# Fitting a nanobody to an anti-sigma factor antagonist

This site on an anti-sigma factor antagonist posed a mixed chemical problem. Its leucines, prolines and phenylalanines offered nonpolar surface to cover, but they lay among polar side chains and backbone groups that are costly to bury without hydrogen-bond partners.

Target sequence: MNAVTFSPHPSERALVPFPPEIDFSNADGLLPLIMAQARPDSGRPPRVVVLDLTATQFMDSQGVRLINDVRRLLRPGARVSVVACPESVASRVLELTGLRRDIPVYDNLPEAMAA

Starting nanobody: QVQLVESGGGLVQPGGSLRLSCAASGFTFTYFSMNWVRQPPGKGLEWVSGIIAFNDRKTYADSVEGRFTIIRDNDKKMVYLQMTSLKTEDTAVYYCAKDLGSIFTGGGYTVDLSSEGQGTQVTVSS

Folding the sequences together gives this model.
Amino acid sequence: MNAVTFSPHPSERALVPFPPEIDFSNADGLLPLIMAQARPDSGRPPRVVVLDLTATQFMDSQGVRLINDVRRLLRPGARVSVVACPESVASRVLELTGLRRDIPVYDNLPEAMAA
Amino acid sequence: QVQLVESGGGLVQPGGSLRLSCAASGFTFTYFSMNWVRQPPGKGLEWVSGIIAFNDRKTYADSVEGRFTIIRDNDKKMVYLQMTSLKTEDTAVYYCAKDLGSIFTGGGYTVDLSSEGQGTQVTVSS
């Protein structure tokens, strides 16, 4: 078995994409799939994980809970940030729930990956 | 278990074209980014291209950008690599791989090749 890294060193940042919809029907099943990308079994784990909600068109309180669960499970080894399209449902949910005060939220991928 | 089966390689002349295919099974295909990697003769593995889950963001190594196109078909659980303007330095065994992390600017990913098949040989020769 060969695990192969195409950077000479593991990336310090991972971009983990979130699905178009997040609700009670899929949130519990998503957590292990997201964690497999954010904290892989092989290679060096990233120190920054960017949750990519730019494709997310719907998110309810289960999505917020999922983000918080990912953040909790990655501590203290990695810090978590979020990218969401401005004026999207995801961005609005992040604002209304106050999650923006707890986690950095960026409105575009270049900014999120540079921070 | 995760299975990735590559096909479509062959012998072509410089400037020619090929389309490689990768059939995926054993995982939730749409939830993962997918990649092509290659191993030139007597050399280590080299990342070629990736396609990010849930959106249409595609990334390419500098050596292939403009010549290769990665394509994903979620309904068929297939990934393709359309190669054009092939050069002798493109000669390699090509593998597809499930992404263990995500692609970001600069192309630094760790991929797990433990589940890949035998790959598919591309030979570009006069």
């Amino acid at each position: 078995m060969n695990a192969v890294t195409f950077s000479p060193h593991p990336s310090e940042r991972a971009l983990v994409p979130f699905p178009p919809e997040i609700d009670f029907s899929n949130a519990d099943g998503l957590l292990p799939l997201i964690m497999a990308q954010a904290r892989p079994d092989s290679g060096r784990p990233p120190r920054v994980v960017v949750l990519d909600l730019t494709a997310t068109q719907f998110m309810d309180s289960q999505g917020v809970r999922l983000i918080n669960d990912v953040r909790r499970l990655l501590r203290p080894g990695a810090r978590v940030s979020v990218v969401a399209c401005p004026e999207s449902v995801a961005s609005r949910v992040l604002e209304l729930t106050g999650l923006r005060r707890d986690i950095p939220v960026y409105d575009n991928l270049p900014e999120a990956m540079a921070a | 278990q995760v299975q990735l089966v590559e096909s479509g390689g062959g012998l072509v002349q410089p400037g020619g074209s090929l389309r490689l295919s990768c059939a995926a099974s054993g995982f939730t295909f749409t939830y993962f980014s997918m990649n092509w990697v290659r191993q030139p003769p007597g050399k280590g593995l080299e990342w070629v291209s990736g396609i990010i889950a849930f959106n249409d963001r595609k990334t390419y190594a500098d050596s292939v950008e403009g010549r290769f196109t990665i394509i994903r078909d979620n309904d068929k659980k297939m990934v393709y690599l359309q190669m054009t303007s092939l050069k002798t330095e493109d000669t390699a065994v090509y593998y597809c791989a499930k992404d263990l992390g995500s692609i970001f600017t600069g192309g630094g990913y760790t991929v797990d090749l433990s589940s890949e098949g035998q790959g598919t040989q591309v030979t570009v020769s006069s």

All structures and binding outcomes here were computed, not measured. Numbering runs sequentially along each chain and follows no antibody scheme. Every mutation was in the binder, and each design was compared with the parent sequence, meaning the best one so far.

## F54L + L100Y + S102E

Binder F54, in CDR2, lay against target P17, F18, P19 and P20. In CDR3, L100 grazed target A36, Q37 and P40, while S102 rested on target L15. Predicted affinity fell, and the binder could not be placed reliably. Leucine may have covered the prolines less well than a flat ring, though the other mutations could also have been responsible.

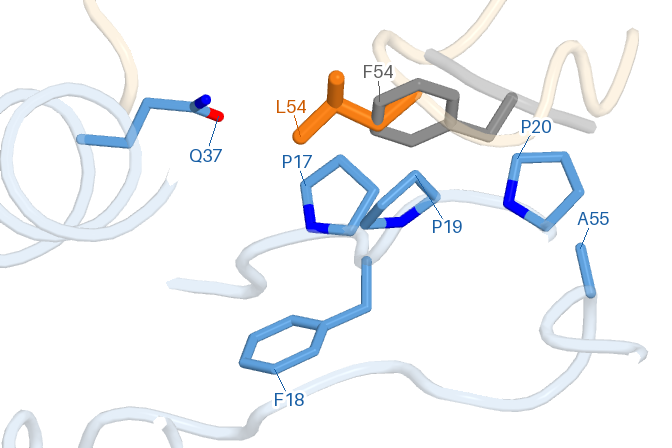
F54L beside target P17, F18, P19 and P20, with the old side chain gray, the new one orange and target residues blue. Throughout, dashed lines are the polar contacts of just the one model drawn; the description keeps to bonds found in a majority of the models.

## Y31K + F54T + L100N

Binder Y31, in CDR1, covered the target's helical L30 and L33. It changed along with F54 on the proline patch and the loosely engaged L100. The model suggested that binding likely diminished. No dependable pose emerged, plausibly because polar replacements suited these greasy surfaces poorly.

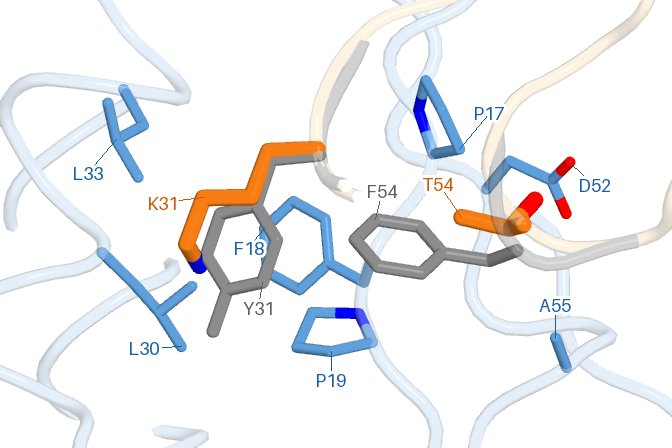
F54T and Y31K with target P17, F18, P19, L30 and L33.

## Y31R + L100N

This design kept binder F54 but replaced Y31 on the target leucines and L100 near target Q37. In predicted binding, it was a step backward. Its placement was uncertain, suggesting that keeping F54 could not offset these mutations.

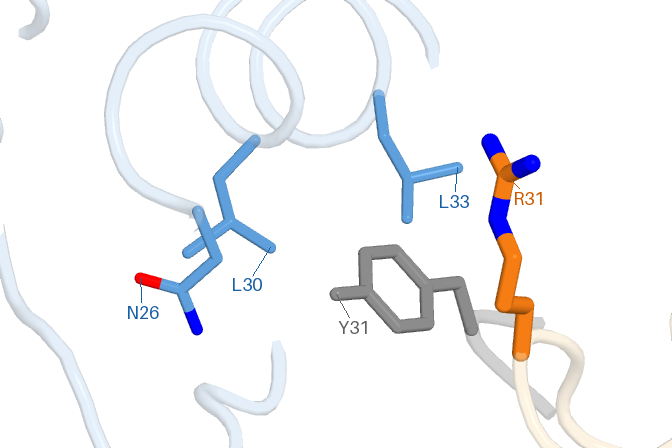
Y31R near target N26, L30 and L33.

## Y31Q + A53I + S102V

Binder Y31 had contacted target L30 and L33, A53 target P17, and S102 target L15. The combination was predicted to be detrimental. With no trustworthy pose, a lost aromatic contact and crowding by branched side chains both remained possible explanations.

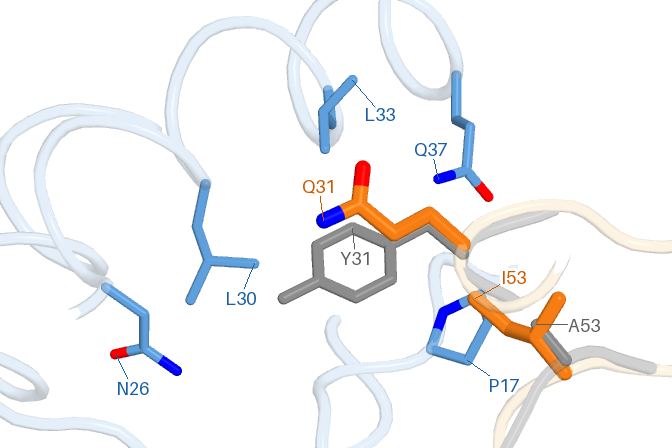
Y31Q and A53I with target P17, L30 and L33.

## N55K + R57T

In CDR2, binder N55 brushed target D52, and R57 leaned on target L109. Computed affinity was essentially unchanged, so the parent sequence stayed. K55 settled against target T54 and A55, but T57 had no lasting contact, and binder V37 and V111 stopped packing against target F6. The gains and losses may have cancelled.

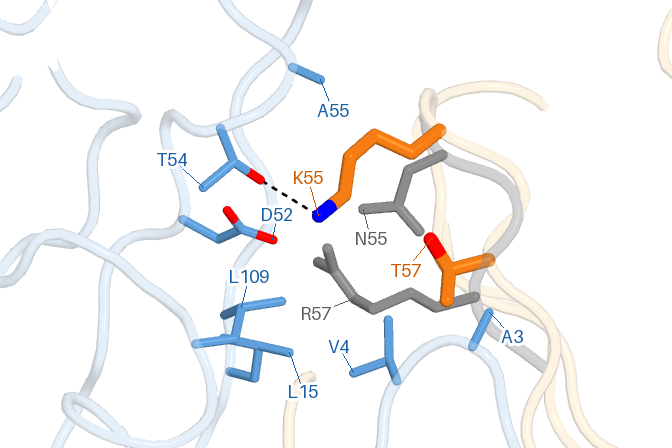
N55K and R57T with target D52, T54, A55 and L109.

## K58T + I103F + Y109R

Binder K58 had no stable target contact, I103 skimmed target L15, and Y109 formed a backbone hydrogen bond with target F6. According to the model, these mutations likely had little effect, and they were not kept. T58 remained unengaged, while F103 reached target L15 and M113. R109 preserved the hydrogen bond, as expected for an interaction between main chains.

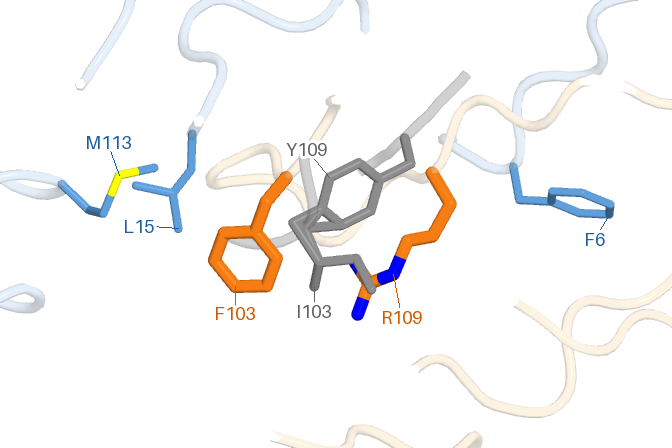
I103F and Y109R with target F6, L15 and M113.

## Y31W + F54I

The binder's ring on target L30 and L33 was enlarged, and its ring on the proline patch became aliphatic. Predicted binding fell behind that of the parent sequence. No reliable pose was found despite both replacements being hydrophobic, hinting that shape mattered at one or both positions.

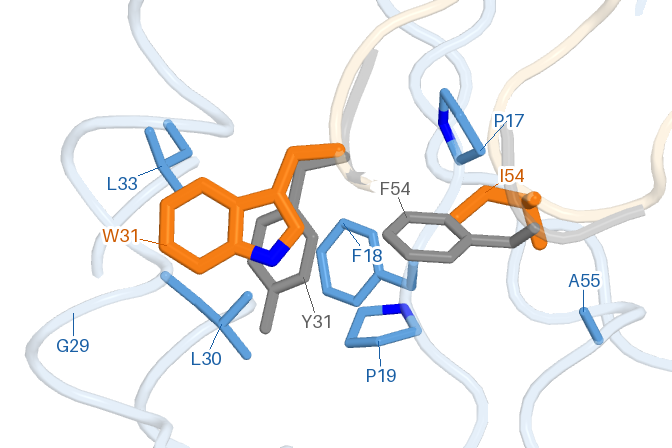
F54I and Y31W with target P17, F18, P19, L30 and L33.

## F32Y + I52F + N55T

Binder F32 had touched target L33 and Q37, I52 sat on target P17, and N55 grazed target D52. The set was predicted to be beneficial and became the parent sequence.

F52 spanned target L15 and P17, Y32 retained target L33, and T55 made only glancing contacts. Binder R57 gained a hydrogen bond to target T54, while A53 lost target P17. Broader nonpolar coverage by F52 was a plausible contributor, although no design isolated it.

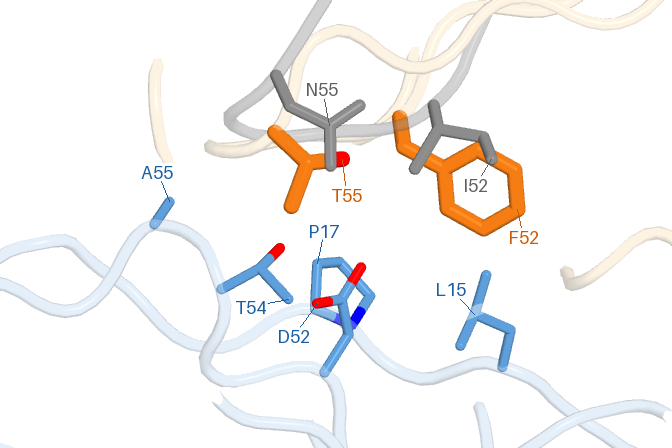
N55T and I52F with target L15, P17, D52, T54 and A55.

## F52Y + R57K

Binder F52 now covered target L15 and P17. R57 formed a salt bridge with target D52, hydrogen-bonded to target T54 and lay against target L109. Predicted affinity dropped sharply after both were replaced, leaving no credible pose. Tyrosine may have buried an unsatisfied hydroxyl, or lysine may have been a poor substitute for arginine's broad guanidinium group.

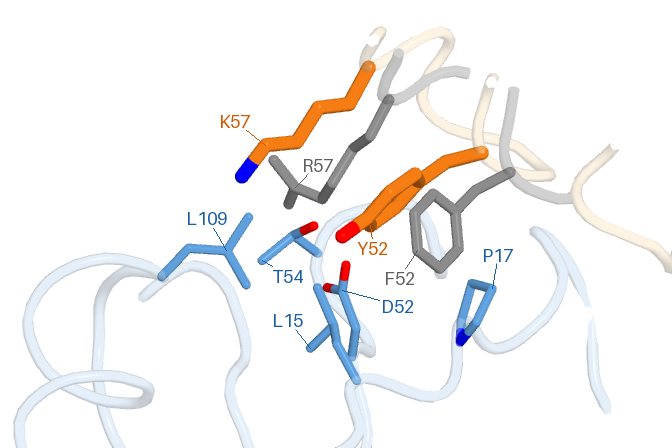
F52Y and R57K with target L15, P17, D52, T54 and L109.

## F52R + S102G

Binder F52 rested on target L15 and P17, whereas S102 now only brushed target A14. The model indicated much weaker binding and gave no settled pose. Putting a charge on that nonpolar patch seemed the likelier cause.

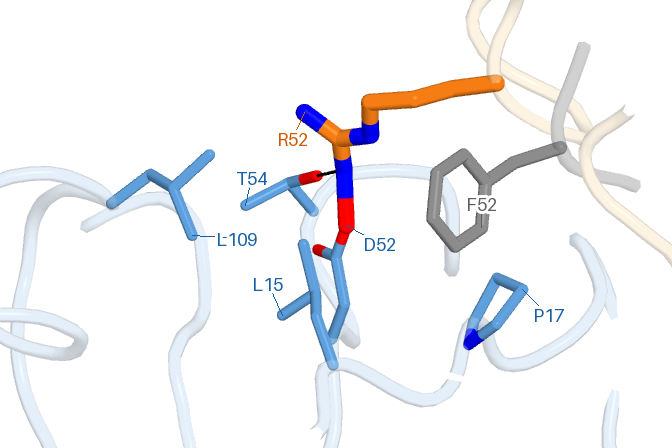
F52R near target L15, P17 and D52.

## Y31A + S102V

These mutations removed the binder's ring from target L30 and L33 and added bulk near target A14. In predicted binding, this was a large step backward. The complex could not be modelled confidently, perhaps because alanine left the leucines uncovered, though valine could have contributed.

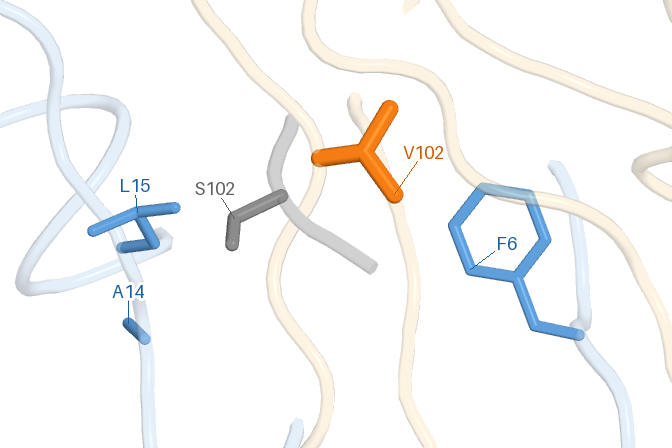
S102V near target F6, A14 and L15.

## Y31W + F54Y + R57E

Binder Y31 had covered the target leucines, F54 had covered the prolines, and R57 had paired with target D52. The design was predicted to be strongly detrimental. No pose was dependable, but repulsion between binder E57 and target D52 was a reasonable suspect, as were the larger rings.

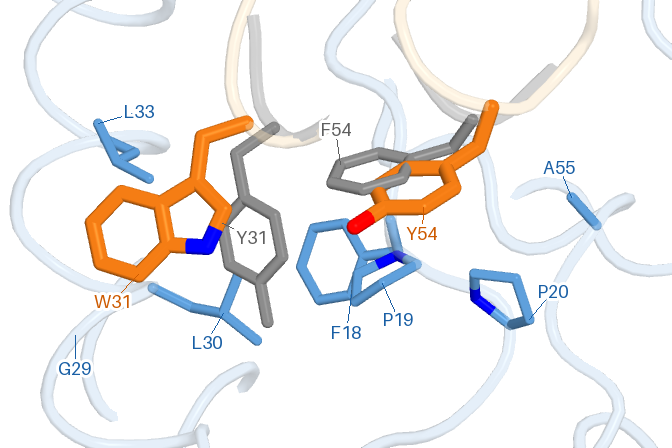
F54Y and Y31W with target F18, P19, P20, L30 and L33.

## S102G + Y109G

In CDR3, binder S102 skimmed target A14, and Y109 paired with the backbone of target F6. Computed affinity improved, and both glycines were carried forward. G102 lightly touched target A36 and Q37, and G109 only grazed target F6. These contacts did not explain the gain, though glycine may have allowed a less strained loop.

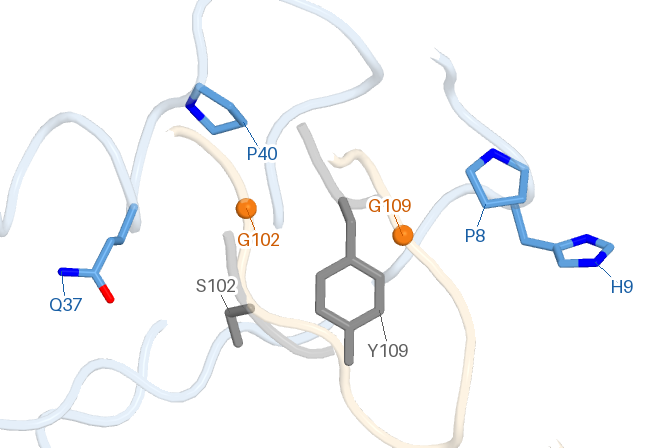
Y109G and S102G with target P8, H9, Q37 and P40.

## F52Y + R57K + G102P

Binder F52 lay on target L15 and P17, R57 engaged target D52, T54 and L109, and G102 brushed target A36 and Q37. From the model, binding was likely greatly diminished.

Y52 and K57 nevertheless kept those contacts, and P102 nestled against target A14, Q37 and P40, while binder L45 lost target V4. That hardly explained so large a drop. F52Y + R57K had fared badly before, so proline was not necessarily to blame.

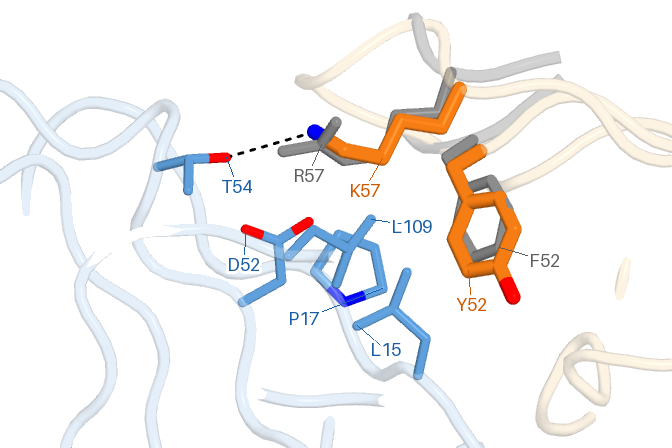
R57K and F52Y with target L15, P17, D52, T54 and L109.

## D56G + I103V

Binder D56 had no persistent target contact, and I103 only just reached target L15. In predicted binding, the pair improved on the parent sequence and was kept.

G56 remained out of contact, but V103 rested on target P8. Binder W47 gained target P8 and H9, and T105 gained target A14. The smaller residues may have let the interface resettle, though their separate contributions were unknown.

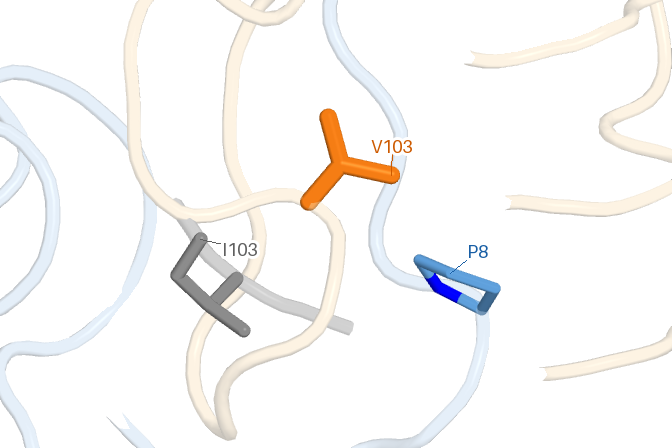
I103V beside target P8.

## The resulting nanobody

The best design carried F32Y + I52F + N55T + D56G + S102G + I103V + Y109G.

Its sequence: QVQLVESGGGLVQPGGSLRLSCAASGFTFTYYSMNWVRQPPGKGLEWVSGIFAFTGRKTYADSVEGRFTIIRDNDKKMVYLQMTSLKTEDTAVYYCAKDLGGVFTGGGGTVDLSSEGQGTQVTVSS

Its predicted binding was far better than that of the start, with moderate confidence in the modelled interface.

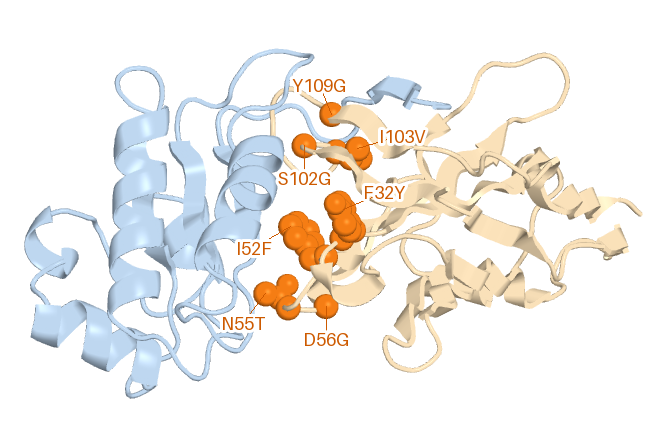
The final complex, with the target pale blue, the binder pale orange and side chains that differ from the start as orange spheres.

## What this target wanted

The predictions favored aromatic binder residues on the nonpolar patches: Y31 on target L30 and L33, Y32 on target L33, F52 on target L15 and P17, and F54 on target P17 through P20. Arginine at binder position 57 suited target D52 and T54, although an early design tolerated threonine there alongside N55K.

Hydrophobic framework residues V37, L45 and W47 surrounded target F6. CDR3 supplied backbone pairing, with binder G109, V111 and L113 bonded to target F6, V4 and N2 in the final model. Small side chains were favored at binder positions 56, 102, 103 and 109.

The predictions argued against replacing binder Y31 or F54, adding charge at position 52, and even the conservative-looking F52Y + R57K. Because mutations always came in groups, each single-position preference remained an inference.